# An antibody Fv against a MarR family regulator

The target is a MarR family winged helix-turn-helix transcriptional regulator from Actinomycetes.

Target sequence: MTEYRALTLLSQESSKELRIAVLAQRVGLTSTSTTRLVSRLESKGHARRDVCQDDGRGVYAVIDEPGETLLREIREPFEARVQDLLSNPVKHFPHLDADLVASALTEVSALITP

Starting heavy (HC) and light (LC) chains, each numbered sequentially: VH: QVQLLESGAELARPGASVKLSCKASGYTFTNSSIQWVRQRPGQGLEWIGAIYPGSGRTRYSQKFKGKATLTADTSSSTASMQLSSLASEDSAVYYCARSDGVIAYWGQGTSVTVSS VL: DIQMTQSPSSLSASLGGKVTITCKANQDIYELLAWYQHKPGKGPRLLIYYADELESGISSRFSGSGSGRDYSFSISNLEPEDAATYYCLQDFFRPGTFGGGTKLEIK

A model of the two together, with the target as the first chain:
């Protein structure tokens, strides 16, 4: 989930990149934890680390094309599943208040939609 | 389990090229990088470069640019390193290692001997 | 490239003792530092990652600490199998950089 949030934030930038410190603030992690996260994404090919040429010490996370592809592949089935759940919440959650479940799913759907 | 099987020992003449291979198993090859490291006799470990099969990107230490060429074949889960223009200082043990953000699994090493 | 200065280059210690090895970077590496044990004829073995995290299956006699530019690695209750060469590796900047190594002998 945290990897998905990081890729989404990068994909939403017009530049497709963020400084590690900025990404950390937005995902709610320390810079150290964010650097570890980006290192994992880089190993998977979804993102990369680049160094800012101007000062040589700024490190950016940049989403790569395989990361954009992954976001598209996850978003479409997830959105379809949320729509299915919203269309018949009693079927999927027979022991819960249907209005409460529908409200929660709608809020979750809005958080992942660009 | 994760395994990295490196190719066998190489004996080469100065000026020749060799190609070392590293066959990966036990994980999804495109979800990790393959790092290459060498150790010359009596020396410490030296980082050579990395290949990221998921993105197709490579990175090289400045010392090894023009010396080493990294490739990967996803259909066979095999990473390769070609060493060109071999000289005696290229005699070393060469390791491949898998990283998923941490370099944790290493091959057994491939010995390369360059003799005049 | 990042320089890693590892100290000492060699040391001798007695069984049951404790040793400490240091690595210093020439700039911040944000705790992306690992420690490896290397014995002849084998690939390196990861002991500590992220400066202070013990790898699964590694004895708690091994420990790491540090931040910024300064990192330490310790082995307590030394055993004969601890005789090896130990390396730090920074992996925040690419290319990664190994320390020069520390050869540990058990006497």
């Amino acid at each position: 989930m945290t990897e998905y949030r990081a890729l989404t934030l990068l994909s939403q930038e017009s530049s497709k990149e963020l400084r590690i410190a900025v990404l950390a603030q937005r995902v709610g992690l320390t810079s150290t934890s964010t650097t570890r996260l980006v290192s994992r994404l880089e190993s998977k090919g979804h993102a990369r680390r680049d160094v800012c040429q101007d000062d040589g010490r700024g490190v950016y996370a940049v989403i790569d094309e395989p990361g954009e592809t992954l976001l598209r592949e996850i978003r479409e089935p997830f959105e379809a599943r949320v729509q299915d759940l919203l269309s018949n919440p009693v079927k999927h959650f027979p022991h819960l208040d249907a209005d409460l479940v529908a409200s929660a799913l709608t809020e979750v759907s809005a958080l992942i939609t660009p | 389990q994760v395994q990295l099987l490196e190719s066998g020992a190489e004996l080469a003449r100065p000026g020749a090229s060799v190609k070392l291979s590293c066959k990966a198993s036990g994980y999804t090859f495109t979800n990790s990088s393959i790092q290459w490291v060498r150790q010359r006799p009596g020396q410490g470990l030296e980082w050579i470069g990395a290949i990221y099969p998921g993105s197709g990107r490579t990175r090289y230490s400045q010392k090894f640019k023009g010396k080493a060429t990294l490739t990967a074949d996803t259909s066979s889960s095999t990473a390769s390193m070609q060493l060109s223009s071999l000289a005696s200082e290229d005699s070393a043990v060469y390791y491949c290692a898998r990283s998923d953000g941490v370099i944790a699994y290493w091959g057994q090493g491939t010995s390369v001997t360059v003799s005049s | 490239d990042i320089q890693m200065t590892q100290s000492p280059s060699s040391l001798s210690a007695s069984l049951g003792g404790k040793v400490t090895i240091t690595c210093k970077a020439n700039q911040d590496i944000y705790e992306l530092l690992a420690w490896y044990q290397h014995k002849p004829g084998k690939g390196p073995r990861l002991l500590i990652y992220y400066a202070d995290e013990l790898e699964s299956g590694i004895s708690s006699r091994f420990s790491g600490s540090g931040s910024g530019r300064d990192y330490s690695f310790s082995i307590s209750n030394l055993e004969p199998e601890d005789a090896a060469t130990y390396y730090c590796l920074q992996d925040f900047f690419r290319p990664g950089t190994f320390g020069g190594g520390t050869k540990l002998e058990i006497k």

All structures and binding changes here are computed predictions, not laboratory measurements.

## The heavy-chain loops and CDR-L3

Round 1. Tighter or looser binding after HC G54->N / HC R57->N / LC L32->M / LC F93->G?

Prediction: Tighter, and this becomes the working design. In CDR-H2, HC N54 adds a hydrogen bond to the target's K44 backbone. Replacing HC R57 gives up a salt bridge with target D64 but removes a positive charge near target R48. LC M32 extends its packing from target T35 to R36, while LC 93 only grazes the target either way. No mutation can take sole credit.

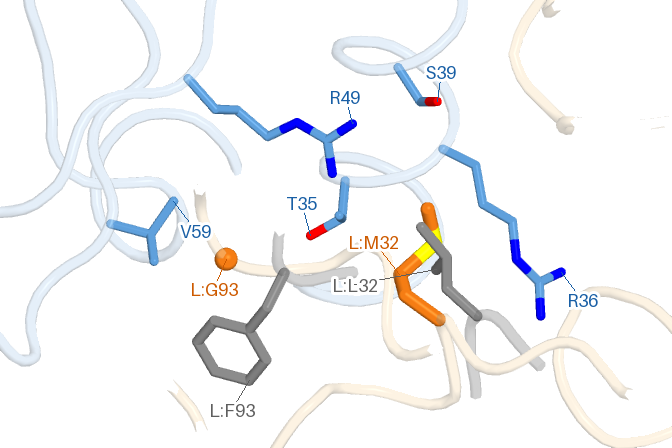
LC L32->M / LC F93->G near target T35, R36 and V59, with old side chains gray, new ones orange and target residues blue. These views use one predicted model apiece and draw its polar contacts as dashes; the text goes by what most predictions agree on, which may be fewer bonds.

Round 2. Does HC T30->D / HC G101->D / LC M32->S / LC F92->W impair binding?

Prediction: Yes, severely, and no reliable bound structure emerges. The HC G101 backbone normally hydrogen-bonds to target S39 and S43, and LC M32 and F92 both rest on target T35. Disturbing either patch could be responsible.

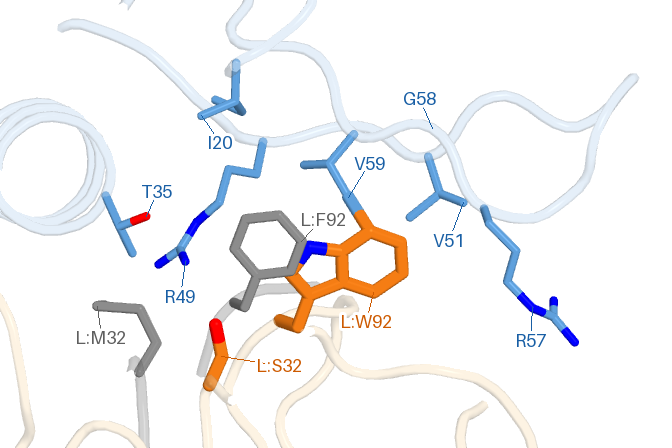
LC F92->W / LC M32->S near target T35, R49 and V59.

Round 3. How is HC S99->A / HC G101->L expected to compare with the working design?

Prediction: Likely much weaker, again without a dependable pose. HC S99 only brushes target S43, so suspicion falls on HC 101, where a side chain may crowd CDR-H3 against the target helix.

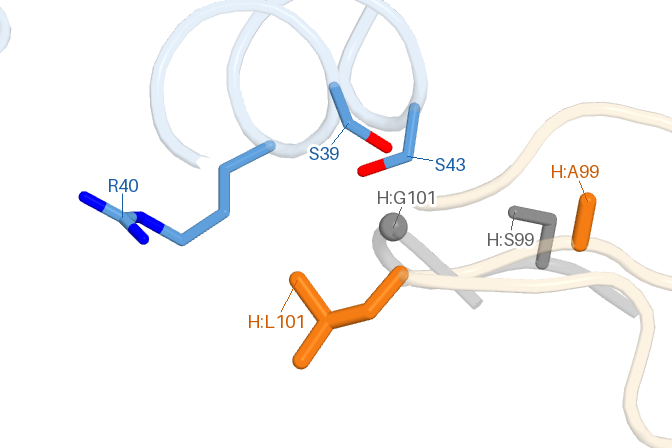
HC G101->L / HC S99->A near target S39, R40 and S43.

Round 4. Tighter or looser after HC N31->D / LC F92->Y?

Prediction: Tighter, and both mutations carry forward. LC Y92 keeps the phenylalanine's packing on target T35 and V59 and its backbone hydrogen bond to R49. HC 31 stays at the fringe of target S43 and K44. These unchanged contacts leave the gain unexplained.

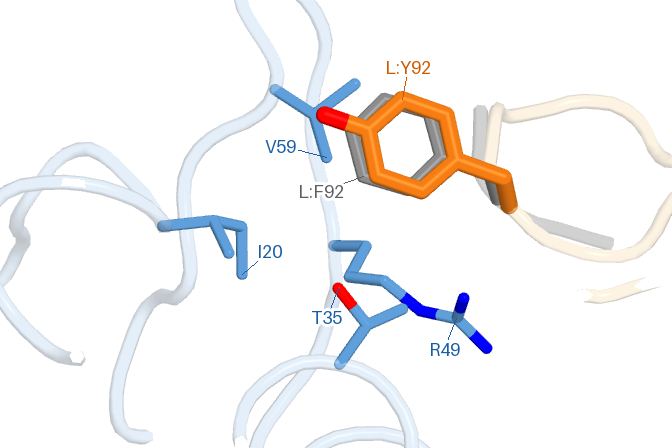
LC F92->Y near target I20, T35, R49 and V59.

Round 5. Does HC Y52->I / LC Y30->L / LC G93->L / LC R94->K impair binding?

Prediction: No, it is about the same, and the working design stays. HC I52 still covers target S43 and G45 but misses E42. LC 30 loses its packing on target S31, LC 94 its salt bridge to E42, and HC R59 its bonds to E42, R49 and D50. New packing of LC L93 on target V51 and V59 may compensate.

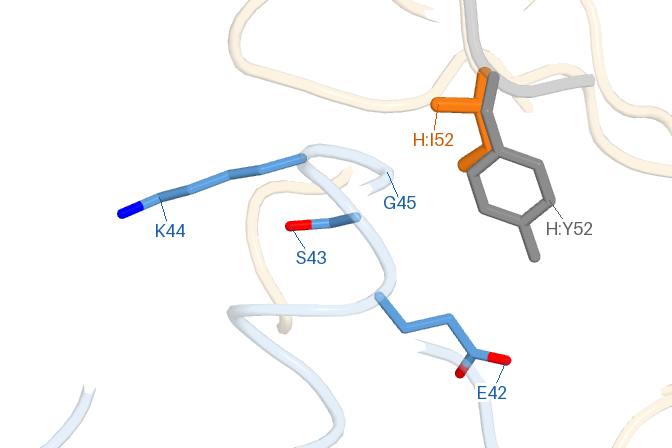
HC Y52->I near target E42, S43 and G45.

## The flanks of the interface

Round 6. What is the expected outcome of HC D31->S relative to the working design?

Prediction: Likely comparable, so it is not adopted. Both residues merely skim target S43 and K44, although HC D100 loses a backbone hydrogen bond to S43. The charge at HC 31 seems dispensable, which points to LC Y92 as the likelier source of the round 4 gain.

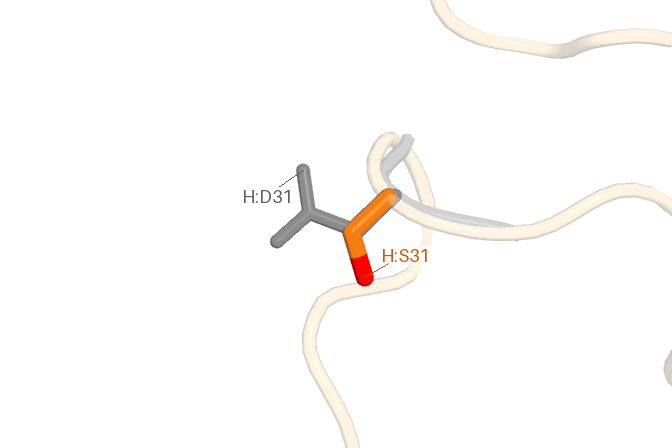
HC D31->S, with no target residue close enough to draw.

Round 7. Tighter or looser after LC E31->D?

Prediction: Neither, really, and LC E31 stays. The shorter acid loses the hydrogen bond to target T32 and makes only slight contact with T32 and R36. That bond apparently contributes little.

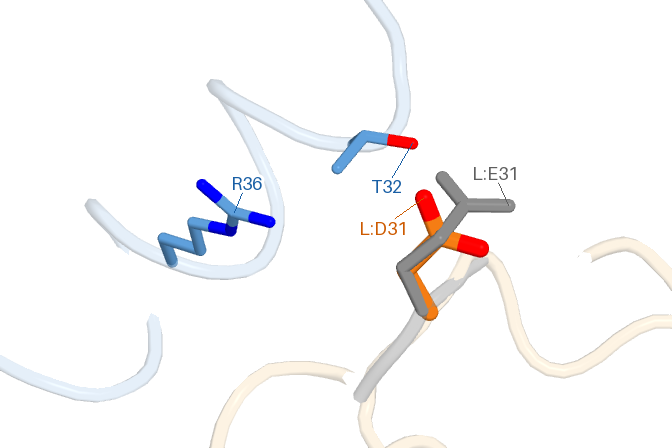
LC E31->D near target T32 and R36.

Round 8. Does LC Y50->F impair binding?

Prediction: Yes, so it is dropped. Both CDR-L2 rings lie against target R36, as aromatics often do with arginine. The missing hydroxyl seems to matter, though the contacts do not show why.

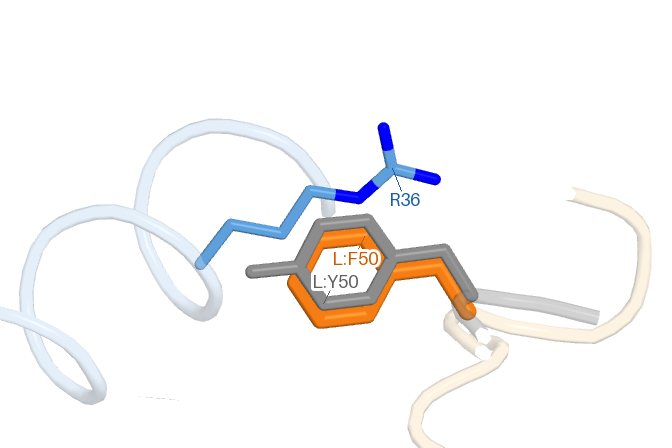
LC Y50->F beside target R36.

Round 9. How is HC N54->Q expected to compare with the working design?

Prediction: Likely weaker, so HC N54 stays. Glutamine offers the same amide one carbon farther out, and the hydrogen bond to the target's K44 backbone disappears. Side-chain length appears decisive here.

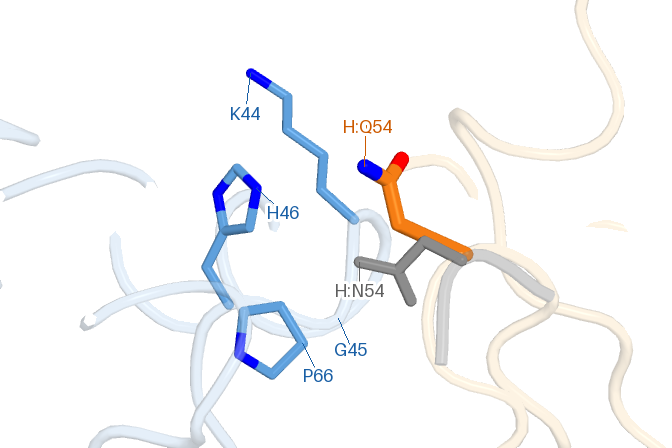
HC N54->Q near target K44, G45 and P66.

Round 10. Tighter or looser after LC G96->P?

Prediction: Tighter, and it joins the working design. Neither residue makes lasting contact with the target. Proline restricts the backbone and may steady CDR-L3, which carries LC D91, Y92 and R94 toward target R49.

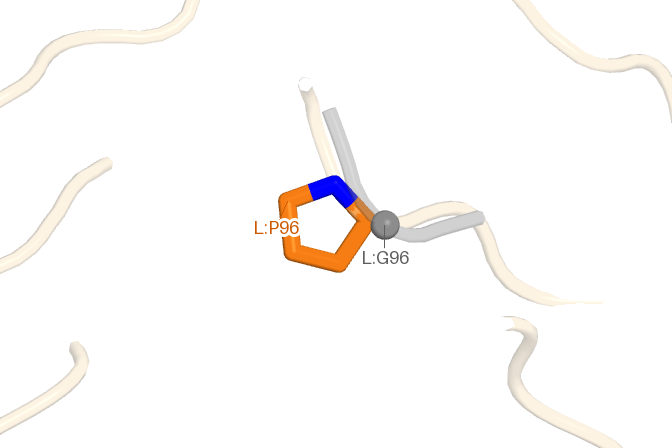
LC G96->P, with no target residue close enough to draw.

## The aromatic contacts and their neighbors

Round 11. Does HC D31->Y / HC S32->F / HC Y52->K / HC R59->W impair binding?

Prediction: Yes, severely, with no trustworthy pose, and the set is discarded. It removes the HC Y52 ring from target E42, S43 and G45, and the HC R59 charge that pairs with E42 and D50. Two new CDR-H1 rings may also crowd target S43.

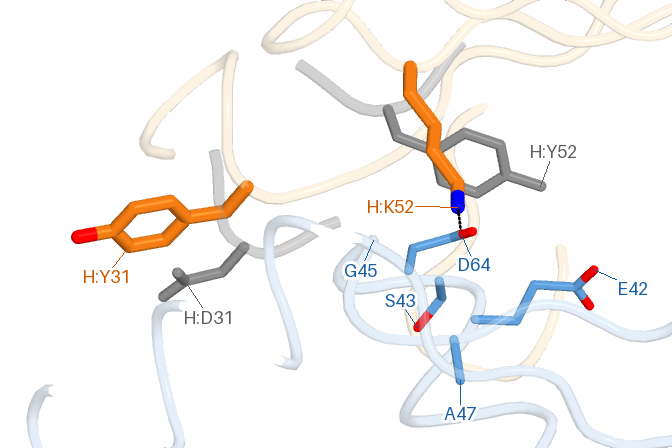
HC Y52->K / HC D31->Y near target E42, S43 and G45.

Round 12. What is the expected outcome of HC S33->D / HC Y52->L / LC Y50->W / LC Y92->V?

Prediction: Likely far weaker than the working design, which stays. LC V92 retains target V59 but loses T35 and the R49 hydrogen bond. HC L52 packs only on target G45, and HC D33 keeps its backbone bond to S43 but not its packing. LC W50 reaches target R40 as well as R36, which apparently cannot offset the losses.

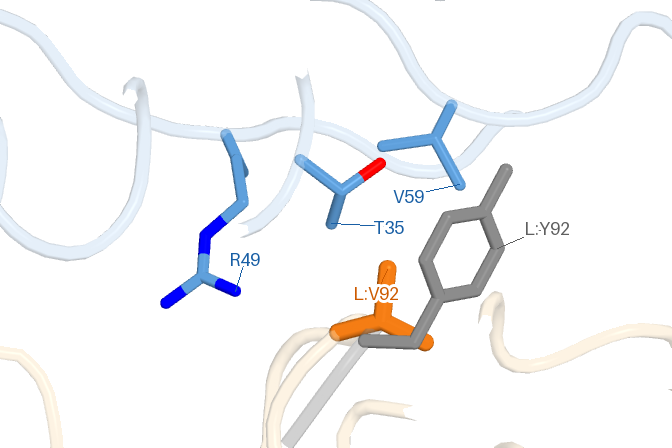
LC Y92->V near target T35, R49 and V59.

Round 13. Tighter or looser after LC Q27->E / LC Y92->R?

Prediction: Much looser, and neither is kept. LC 27 loses its packing and hydrogen bond with target R57, despite gaining an opposite charge. LC R92 holds target V59 but releases T35 and R49, suggesting that a flexible, charged chain replaces the ring poorly.

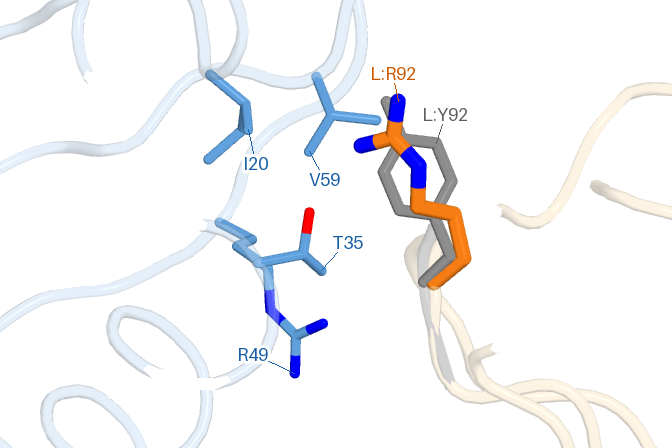
LC Y92->R near target T35, R49 and V59.

Round 14. Does HC D31->S / HC N57->D / HC G101->S / LC Y50->F impair binding?

Prediction: Yes, greatly, so the working design stands. HC D57 places a negative charge near target D64. HC S101 gains contacts with target S39 and R40 but loses the bond to S43, and HC R59 loses its salt bridges. Alone, HC D31->S is neutral and LC Y50->F less damaging, so HC 57 or 101 probably adds to the drop.

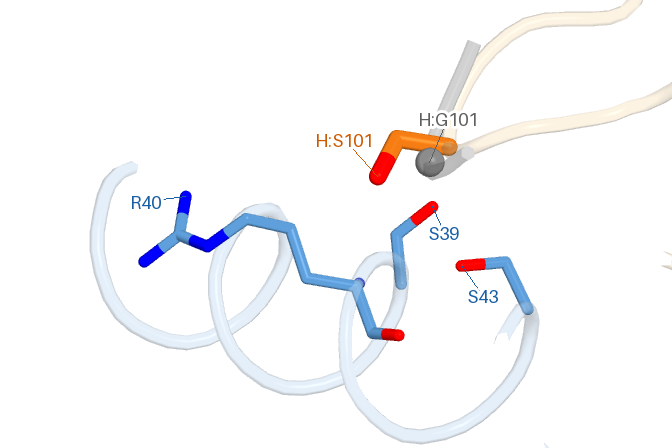
HC G101->S near target S39, R40 and S43.

Round 15. How is HC D31->K / HC Y52->N expected to compare with the working design?

Prediction: Likely far weaker, and the pair is dropped. HC N52 swaps broad packing for hydrogen bonds to the target's E42 and S43 backbone, seemingly a poor trade. HC K31 remains peripheral, though its charge may be unwelcome near target K44. LC Q27 also loses target R57.

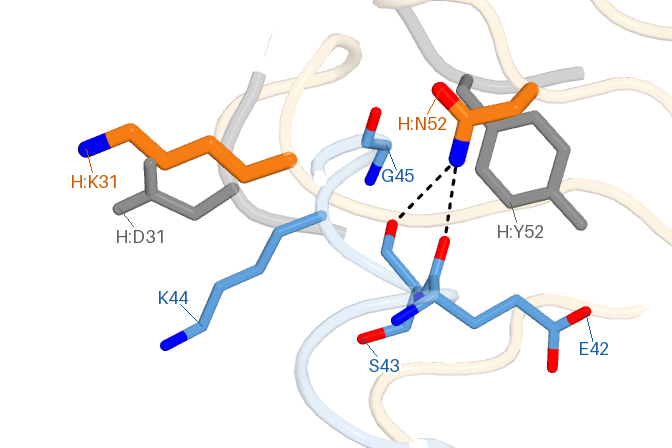
HC Y52->N / HC D31->K near target E42, S43, K44 and G45.

Round 16. Tighter or looser after LC Y50->L?

Prediction: Much looser, so LC Y50 stays. Leucine still packs on target R36, but HC R59 loses target E42 and LC Q27 loses R57, suggesting a shifted pose. Together with round 8, this implies that both ring and hydroxyl count.

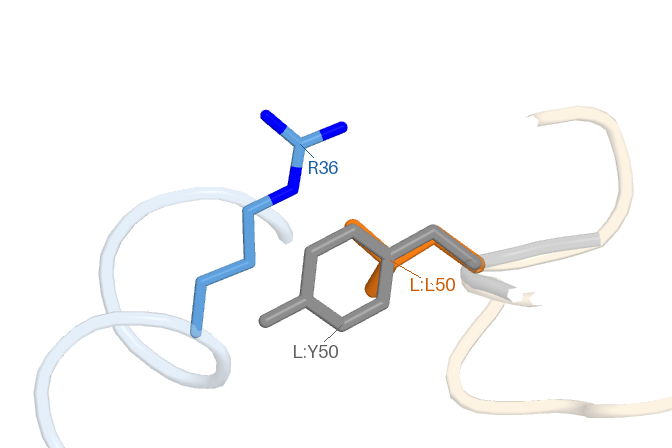
LC Y50->L beside target R36.

Round 17. Does HC S32->E / HC S33->G / LC Y92->H / LC G93->R impair binding?

Prediction: Yes, heavily, and none is kept. HC E32 gains a salt bridge to target R40, and LC R93 reaches V51 and G56. However, LC H92 no longer packs on target T35 or V59, and HC G33 no longer packs on S43. The lost packing may outweigh the new contacts.

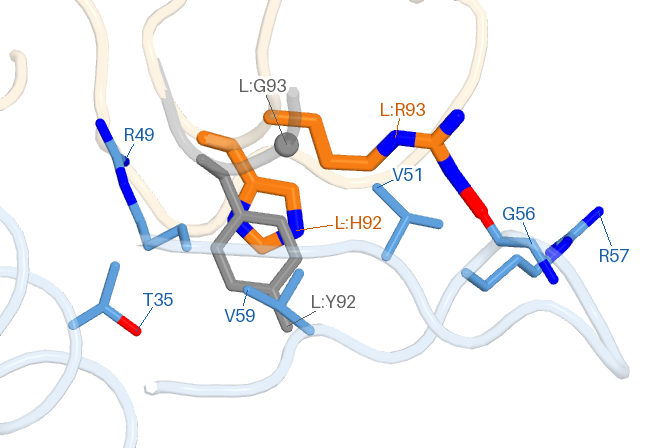
LC Y92->H / LC G93->R near target T35, V51, G56 and V59.

## The whole interface

The best design comes from round 10 and is predicted to bind far better than the start. It carries HC N31->D / HC G54->N / HC R57->N / LC L32->M / LC F92->Y / LC F93->G / LC G96->P.

Final sequence: VH: QVQLLESGAELARPGASVKLSCKASGYTFTDSSIQWVRQRPGQGLEWIGAIYPNSGNTRYSQKFKGKATLTADTSSSTASMQLSSLASEDSAVYYCARSDGVIAYWGQGTSVTVSS VL: DIQMTQSPSSLSASLGGKVTITCKANQDIYEMLAWYQHKPGKGPRLLIYYADELESGISSRFSGSGSGRDYSFSISNLEPEDAATYYCLQDYGRPPTFGGGTKLEIK

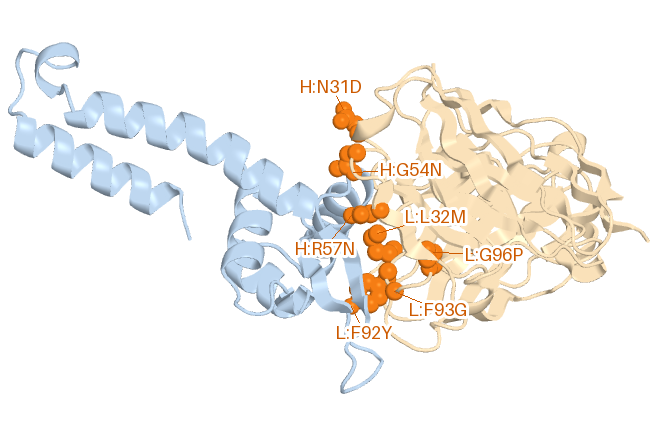
The final complex, with the target pale blue, the binder pale orange and side chains that differ from the start as orange spheres.

Around target S39 to G45, the predictions favor a close backbone fit from HC S33, D100 and G101, broad packing from HC Y52, and the short amide of HC N54. Along target T35, R36, R49 and V59, they favor tyrosines at LC 50 and 92, with LC M32 alongside and proline at LC 96. HC R59, LC D91 and LC R94 supply salt bridges, though those of the arginines can be lost when other contacts change. HC 31 tolerates serine and LC 31 aspartate.

The predictions argue against replacing the LC 50 tyrosine or lengthening HC 54. Less certainly, because these changes come only in combinations, they disfavor any side chain at HC 101, polar residues at HC 52, an acid at HC 57, and anything but tyrosine or phenylalanine at LC 92.